The target is ribosome-binding factor A from a Parcubacteria group bacterium, possibly a single domain of it: MATLRRIERINQLVREEVTKIIDRELEFPDGTLVTITRVAASLDALHANVYFSALGMTAEDALAELEKNIYHIQQMVNRRLRMRPVPKIRFAPDVEEENRERVERSLAAAKREDEGKL

The starting design is a helical minibinder of 94 residues: MSESLAEKAVEAIERFTERYFPGSDDDEKKNTVERFAKRVERFLRYNNKNGRFNPELGIAAFRAFYRFIRNYNDIDPRAARELLKEVEDLERDR

The site combines a charged target helix, running past Arg15, Glu16, Lys20 and Asp23, with a loop and strand from Asp30 to Thr37 and the neighboring Leu55. The binder meets it mainly with its second and third helices. Every effect reported here rests on how a computer model rates the interface, so structures and outcomes alike are predicted, not measured. Each variant is built on, and compared with, the best design so far, called the template. Mutations are always in the binder.

The first variant has proline in place of Tyr46, leucine in place of Arg63 and tyrosine in place of Asn71. It ranks worse. The contact with the target's Asp30 and Gly31 leaves with Tyr46, and Leu63 cannot keep the salt bridge to target Glu98. Tyr71 lies against target Arg15 and Thr37 but gives up asparagine's hydrogen bond to the Thr37 backbone, and the binder shifts. Proline may also strain the second helix.

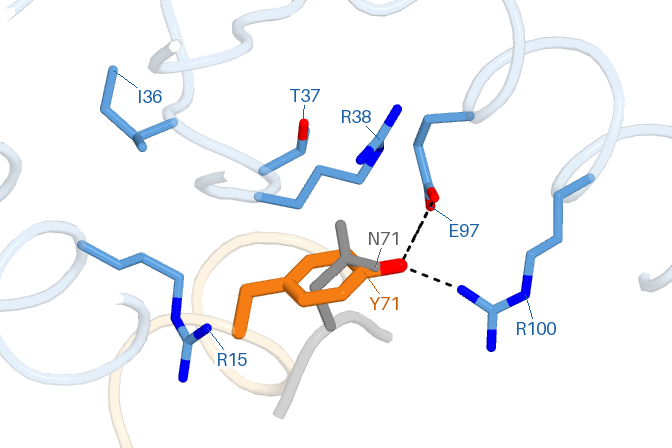
Tyrosine in place of Asn71 near target Arg15, Thr37 and Arg38, with the old side chain gray, the new one orange and target residues blue. The close-ups each come from a single predicted structure, whose polar contacts are dashed; the text follows the consensus of the predictions, so the two can differ.

With asparagine in place of Phe36, aspartate in place of Asn71 and phenylalanine in place of Tyr72, the predicted effect is strongly negative. The model finds no convincing placement for the binder, so only the old contacts offer clues. Phe36 covered target Thr35, and Asn71 bonded to the target's backbone, where aspartate would have no hydrogen to donate.

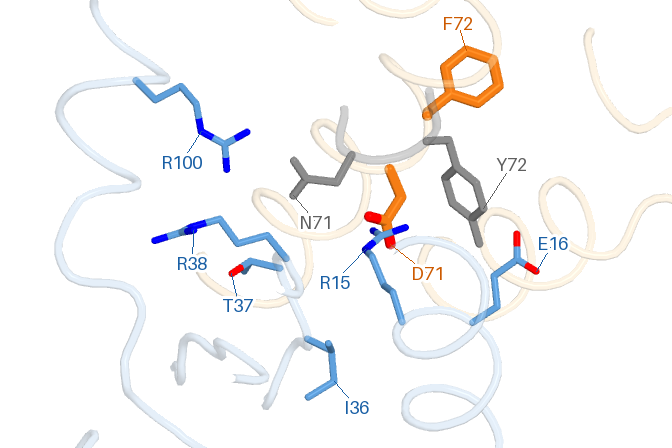
Aspartate in place of Asn71 and phenylalanine in place of Tyr72, laid onto the template's pose near target Arg15, Glu16 and Thr37.

Tyrosine in place of Glu28, asparagine in place of Arg67 and tryptophan in place of Arg70 leave the ranking about the same. Position 28 loses its salt bridge to target Lys20, and the arginines lose theirs to the target's acidic patch around Glu97. The binder shifts, with Asn67 hydrogen bonding to Glu97 and Trp70 just grazing target Arg15. The contacts do not explain why these losses cost so little.

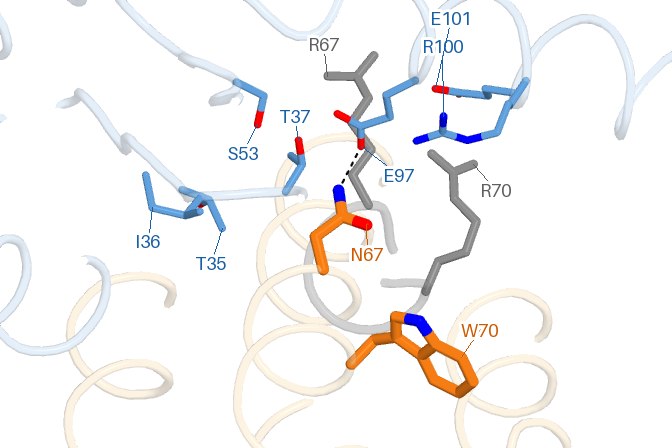
Asparagine in place of Arg67 and tryptophan in place of Arg70, near target Thr37, Glu97 and Glu101.

Next comes aspartate in place of Ala64, and its predicted effect is positive. Alanine, on the third helix, hardly reached the target's Leu33, Thr35 and Leu55. Aspartate rests against Thr35 and hydrogen bonds to target Ser53. A short polar side chain seems well matched to these hydroxyl-bearing strand residues, and this variant becomes the template.

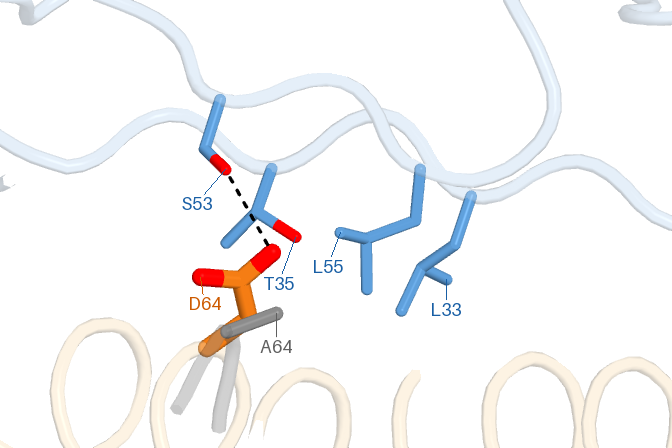
Aspartate in place of Ala64, with target Leu33, Thr35, Ser53 and Leu55.

Histidine in place of Asn47 makes no real difference. It preserves the hydrogen bond to the backbone of target Gly31 and adds some packing there, while the binder's Phe68 loses touch with target Thr19. Either side chain can apparently serve this loop, and the template keeps asparagine.

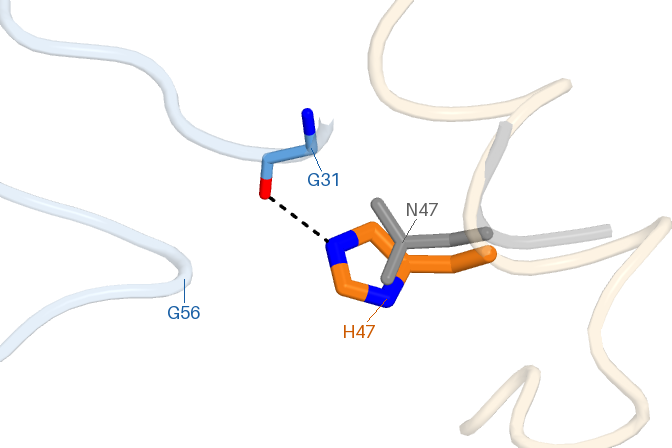
Histidine in place of Asn47, beside target Gly31 and Gly56.

A variant with glutamine in place of Arg35, arginine in place of Phe43 and methionine in place of Arg63 ranks far worse. No reliable pose emerges. In the template, Arg35 pairs with target Asp23, Arg63 pairs with target Glu101, and Phe43 spreads across target Gly31, Thr32, Leu33 and Leu55. Putting a charge on that largely nonpolar patch is a plausible cause, though the lost salt bridges may contribute.

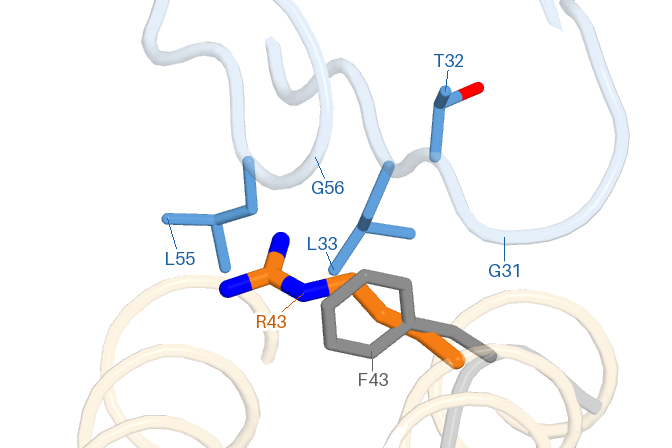
Arginine in place of Phe43, laid onto the template's pose by target Gly31, Thr32, Leu33 and Leu55.

Lysine in place of Glu7, proline in place of Asp64 and methionine in place of Asn73 have a strongly negative predicted effect. The model cannot settle on a binding arrangement. Glu7 had no stable contact and Asn73 only brushed target Gln12, so suspicion falls on the proline, which cannot bond to target Ser53 and could distort the third helix.

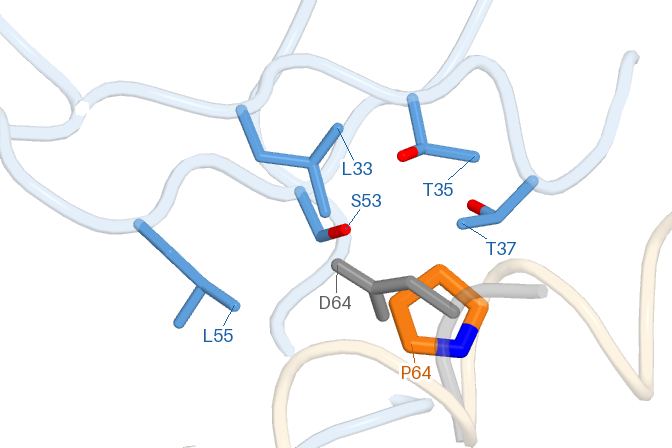
Proline in place of Asp64, near target Thr35, Ser53 and Leu55.

The next variant carries lysine in place of Arg39, phenylalanine in place of Tyr72 and glycine in place of Asp74. It ranks better. Lys39 keeps the salt bridge to target Asp23 and also hydrogen bonds to that residue's backbone. Tyr72 had touched only target Glu16, whereas Phe72 reaches Thr19 and Lys20 too, perhaps settling more easily without a hydroxyl. Position 74, in a loop, makes no lasting contact either way, and the binder's Glu28 gains a salt bridge to target Arg80. The credit cannot be divided, and all three mutations enter the template.

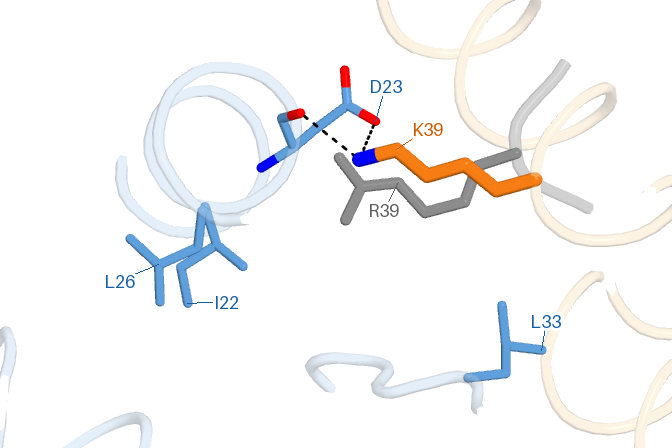
Lysine in place of Arg39, with target Ile22, Asp23, Leu26 and Leu33.

With glutamate in place of Asp64, tyrosine in place of Phe68 and lysine in place of Glu88, the design ranks much worse. Glu64 still bonds to target Ser53, but leans on Leu55 instead of Thr35. Phe68 sat against target Thr19, which Tyr68 hardly reaches, and position 88 stays out of contact. The binder's Glu28 also loses target Arg80. The middle of the interface may have little room for a longer acid or an extra hydroxyl.

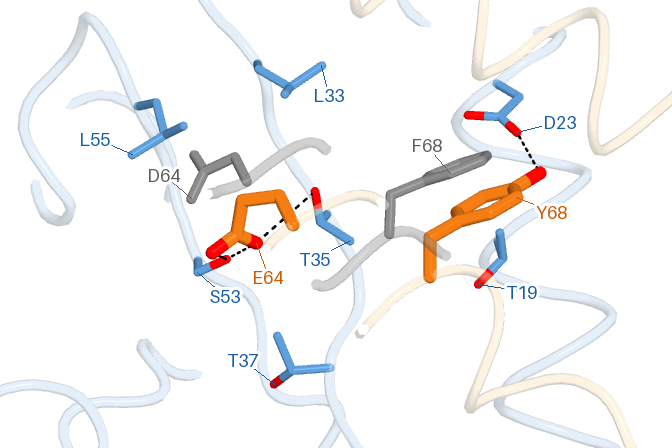
Glutamate in place of Asp64 and tyrosine in place of Phe68, near target Thr19, Thr35, Ser53 and Leu55.

Serine in place of Arg67 is roughly neutral. The salt bridges to target Glu97 and Glu101 disappear, but serine still touches target Thr37, and the binder's Asn71 gains a hydrogen bond to target Arg15. These charge pairs appear dispensable, perhaps because water competes for them. Arg67 stays in the template.

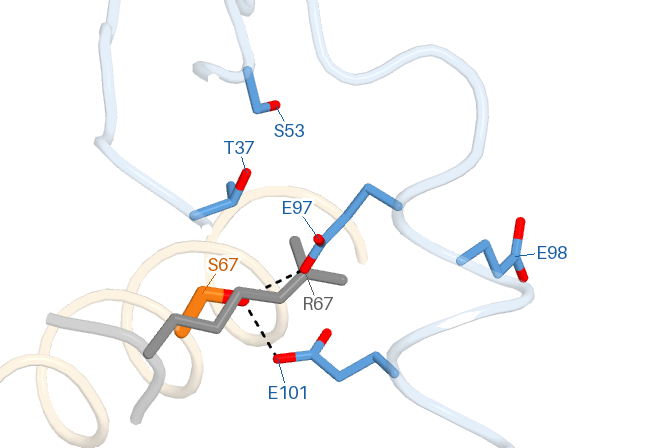
Serine in place of Arg67, near target Thr37, Glu97 and Glu101.

For glutamine in place of Arg70, phenylalanine in place of Asn71 and alanine in place of Asn73, the predicted effect is negative. Arg70 was only marginally involved, but Asn71 hydrogen bonded to target Thr19 and the Ile36 backbone. Phe71 trades those bonds for packing against target Thr37 and Arg38, and the pose moves. Ala73 also lets go of target Gln12 and Glu16, so either asparagine could account for the drop.

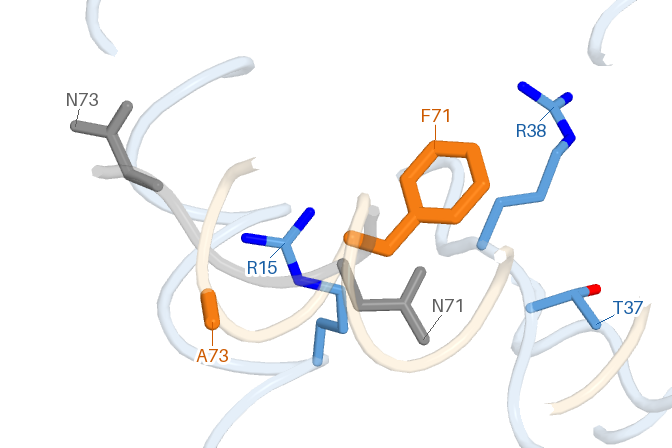
Phenylalanine in place of Asn71 and alanine in place of Asn73, with the old binder laid onto the new pose near target Arg15, Thr37 and Arg38.

Lysine in place of Arg63 ranks about level with the template, which is retained. Arginine lay against target Glu101, while lysine finds no consistent partner. That contact seems to contribute little.

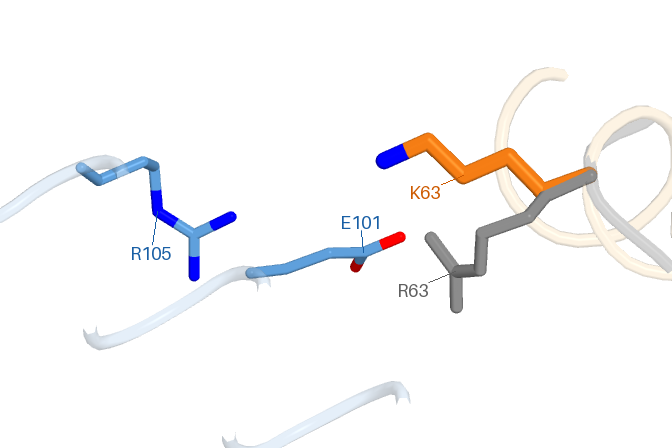
Lysine in place of Arg63, near target Glu101 and Arg105.

Another variant has serine in place of Ala12, arginine in place of Lys29 and methionine in place of Phe62. The predicted effect is positive. Of these positions only 29 gains a target contact, a salt bridge to Glu16 that may reflect arginine's reach and broad charged tip. The binder's Phe68 also picks up target Thr35, and its Asn73 bonds to the backbone of target Gln12. Arg29 is the most visible explanation, but the other two mutations could act through the fold. All three are carried forward.

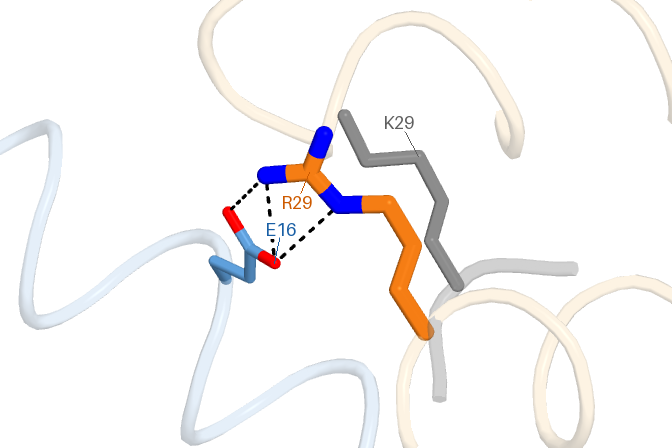
Arginine in place of Lys29, with target Glu16.

Glutamine in place of Glu28, valine in place of Ala61 and tyrosine in place of Glu91 together rank worse. Glu28 formed salt bridges with the target's Lys20, Arg24 and Arg80, whereas neutral glutamine only skims Lys20. Tyr91 drops a salt bridge to target Arg105, and Val61 adds contact with target Leu55. Lost charge pairing is a reasonable guess, although an earlier variant gave up a less connected Glu28 at no clear cost.

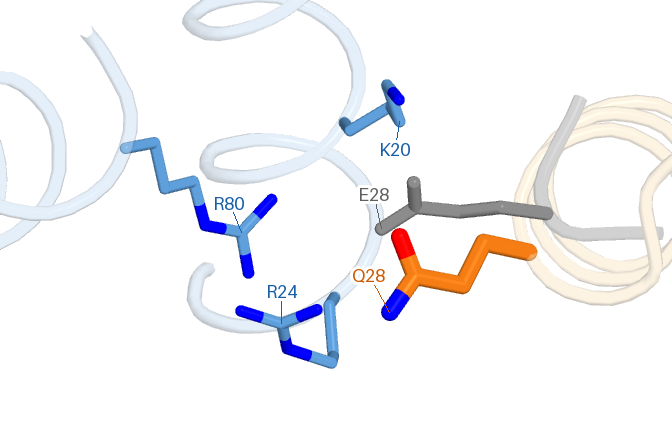
Glutamine in place of Glu28, with target Lys20, Arg24 and Arg80.

The predicted effect is strongly negative for isoleucine in place of Tyr66, serine in place of Arg67 and phenylalanine in place of Asn71. The binder shifts: Ser67 leaves target Thr37 and Glu98 for Arg15, and Phe71 lies along target Gln12, Arg15 and Glu16 without the bond to the Ile36 backbone. Position 66 has no regular contact before or after. Ser67 was tolerated alone on an earlier template, which points toward the other mutations or the combination.

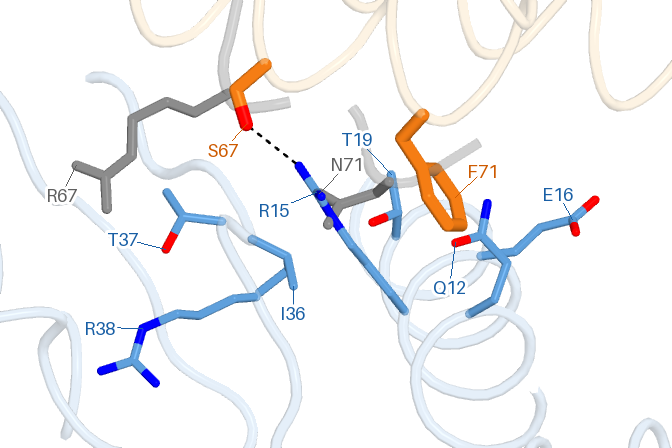
Phenylalanine in place of Asn71 and serine in place of Arg67, near target Gln12, Arg15, Glu16 and Thr37.

Combining lysine in place of Arg19, alanine in place of Val40 and phenylalanine in place of Asn71 gives a far worse ranking. The model offers no trustworthy pose. The binder's Arg19 had no stable contact, but Val40 rested on target Leu33, so alanine could leave a gap there just as the Asn71 hydrogen bond is removed.

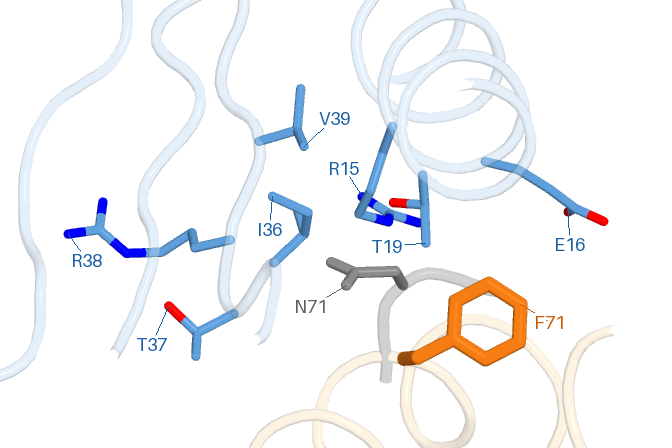
Phenylalanine in place of Asn71, laid onto the template's pose near target Arg15, Thr19 and Ile36.

A related variant has lysine in place of Arg19, histidine in place of Asn47 and phenylalanine in place of Asn71. It ranks worse. Lys19 stays off the target and His47 holds target Gly31 as before, while Phe71 touches target Arg15 and Arg38 but loses Thr19 and Ile36. The drop is milder than in the previous variant, suggesting that Val40 matters.

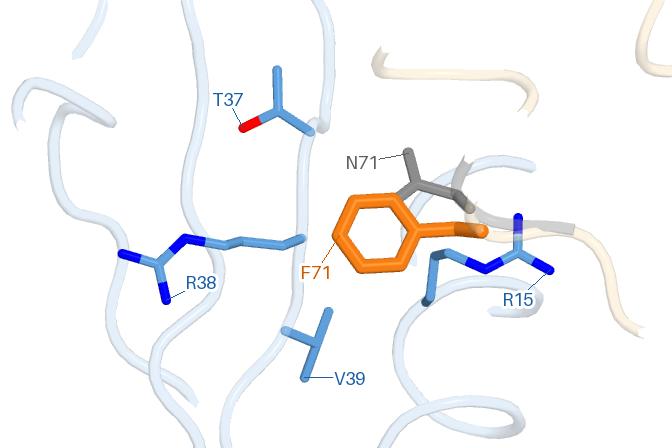
Phenylalanine in place of Asn71, with the old binder laid onto the new pose near target Arg15, Thr37 and Arg38.

On its own, phenylalanine in place of Asn71 has a negative predicted effect. The ring still lies against target Arg15, but the hydrogen bonds to Arg15 and the Ile36 backbone vanish, as does the contact with Thr19. Here the cost belongs to a single mutation. Since variants with tyrosine or aspartate also ranked worse, this spot probably calls for a compact side chain that can donate a hydrogen bond.

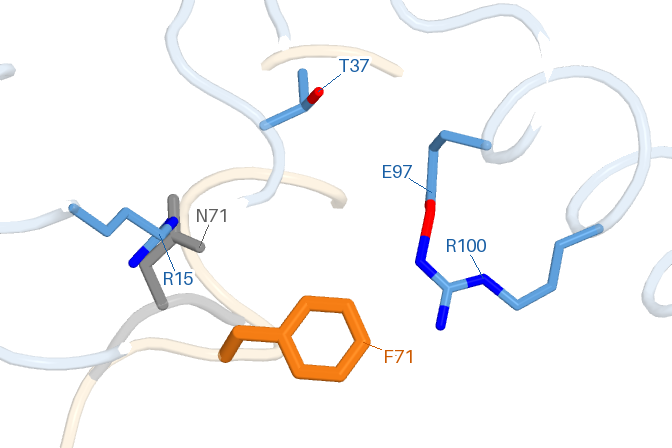
Phenylalanine in place of Asn71, with the old binder laid onto the new pose near target Arg15, Thr37 and Glu97.

The best design overall adds Ser12, Arg29, Lys39, Met62, Asp64, Phe72 and Gly74 to the starting binder, and ranks far better than it, with a confidently predicted interface: MSESLAEKAVESIERFTERYFPGSDDDERKNTVERFAKKVERFLRYNNKNGRFNPELGIAAMRDFYRFIRNFNGIDPRAARELLKEVEDLERDR

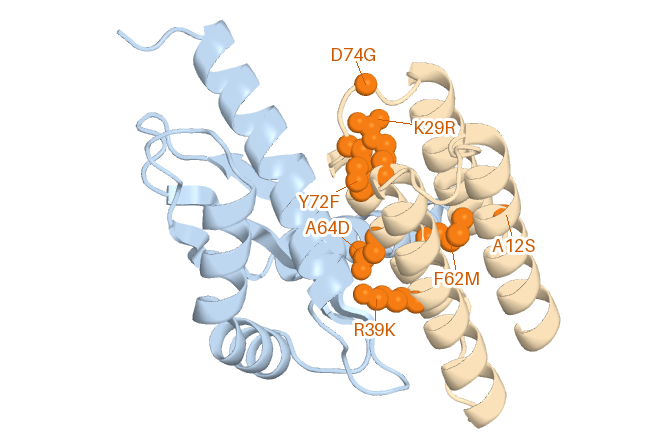
The final complex, with the target pale blue, the binder pale orange and side chains that differ from the start as orange spheres.

The predictions favor a binder that covers the target's Leu33, Thr35 and Leu55 with nonpolar side chains, here Phe36, Val40 and Phe43, and lays Phe68 and Phe72 against the helix around target Thr19. The best-supported choices, each tested alone, are short and polar: Asp64 for target Ser53, and Asn71 for the backbone at target Ile36. Asparagine or histidine at 47 suits target Gly31.

Around this core, and with less direct evidence, the predictions favor matched charges: Glu28 for the target's Lys20, Arg24 and Arg80, Arg29 for its Glu16, and Arg35 and Lys39 for its Asp23. Binder positions 63 and 67 appear more forgiving. The clearest thing to avoid is an aromatic ring at 71. Mutations tested only in combination also argue against proline in the contact helices, a charge at 43, a smaller residue at 40 and added bulk at 64 and 68.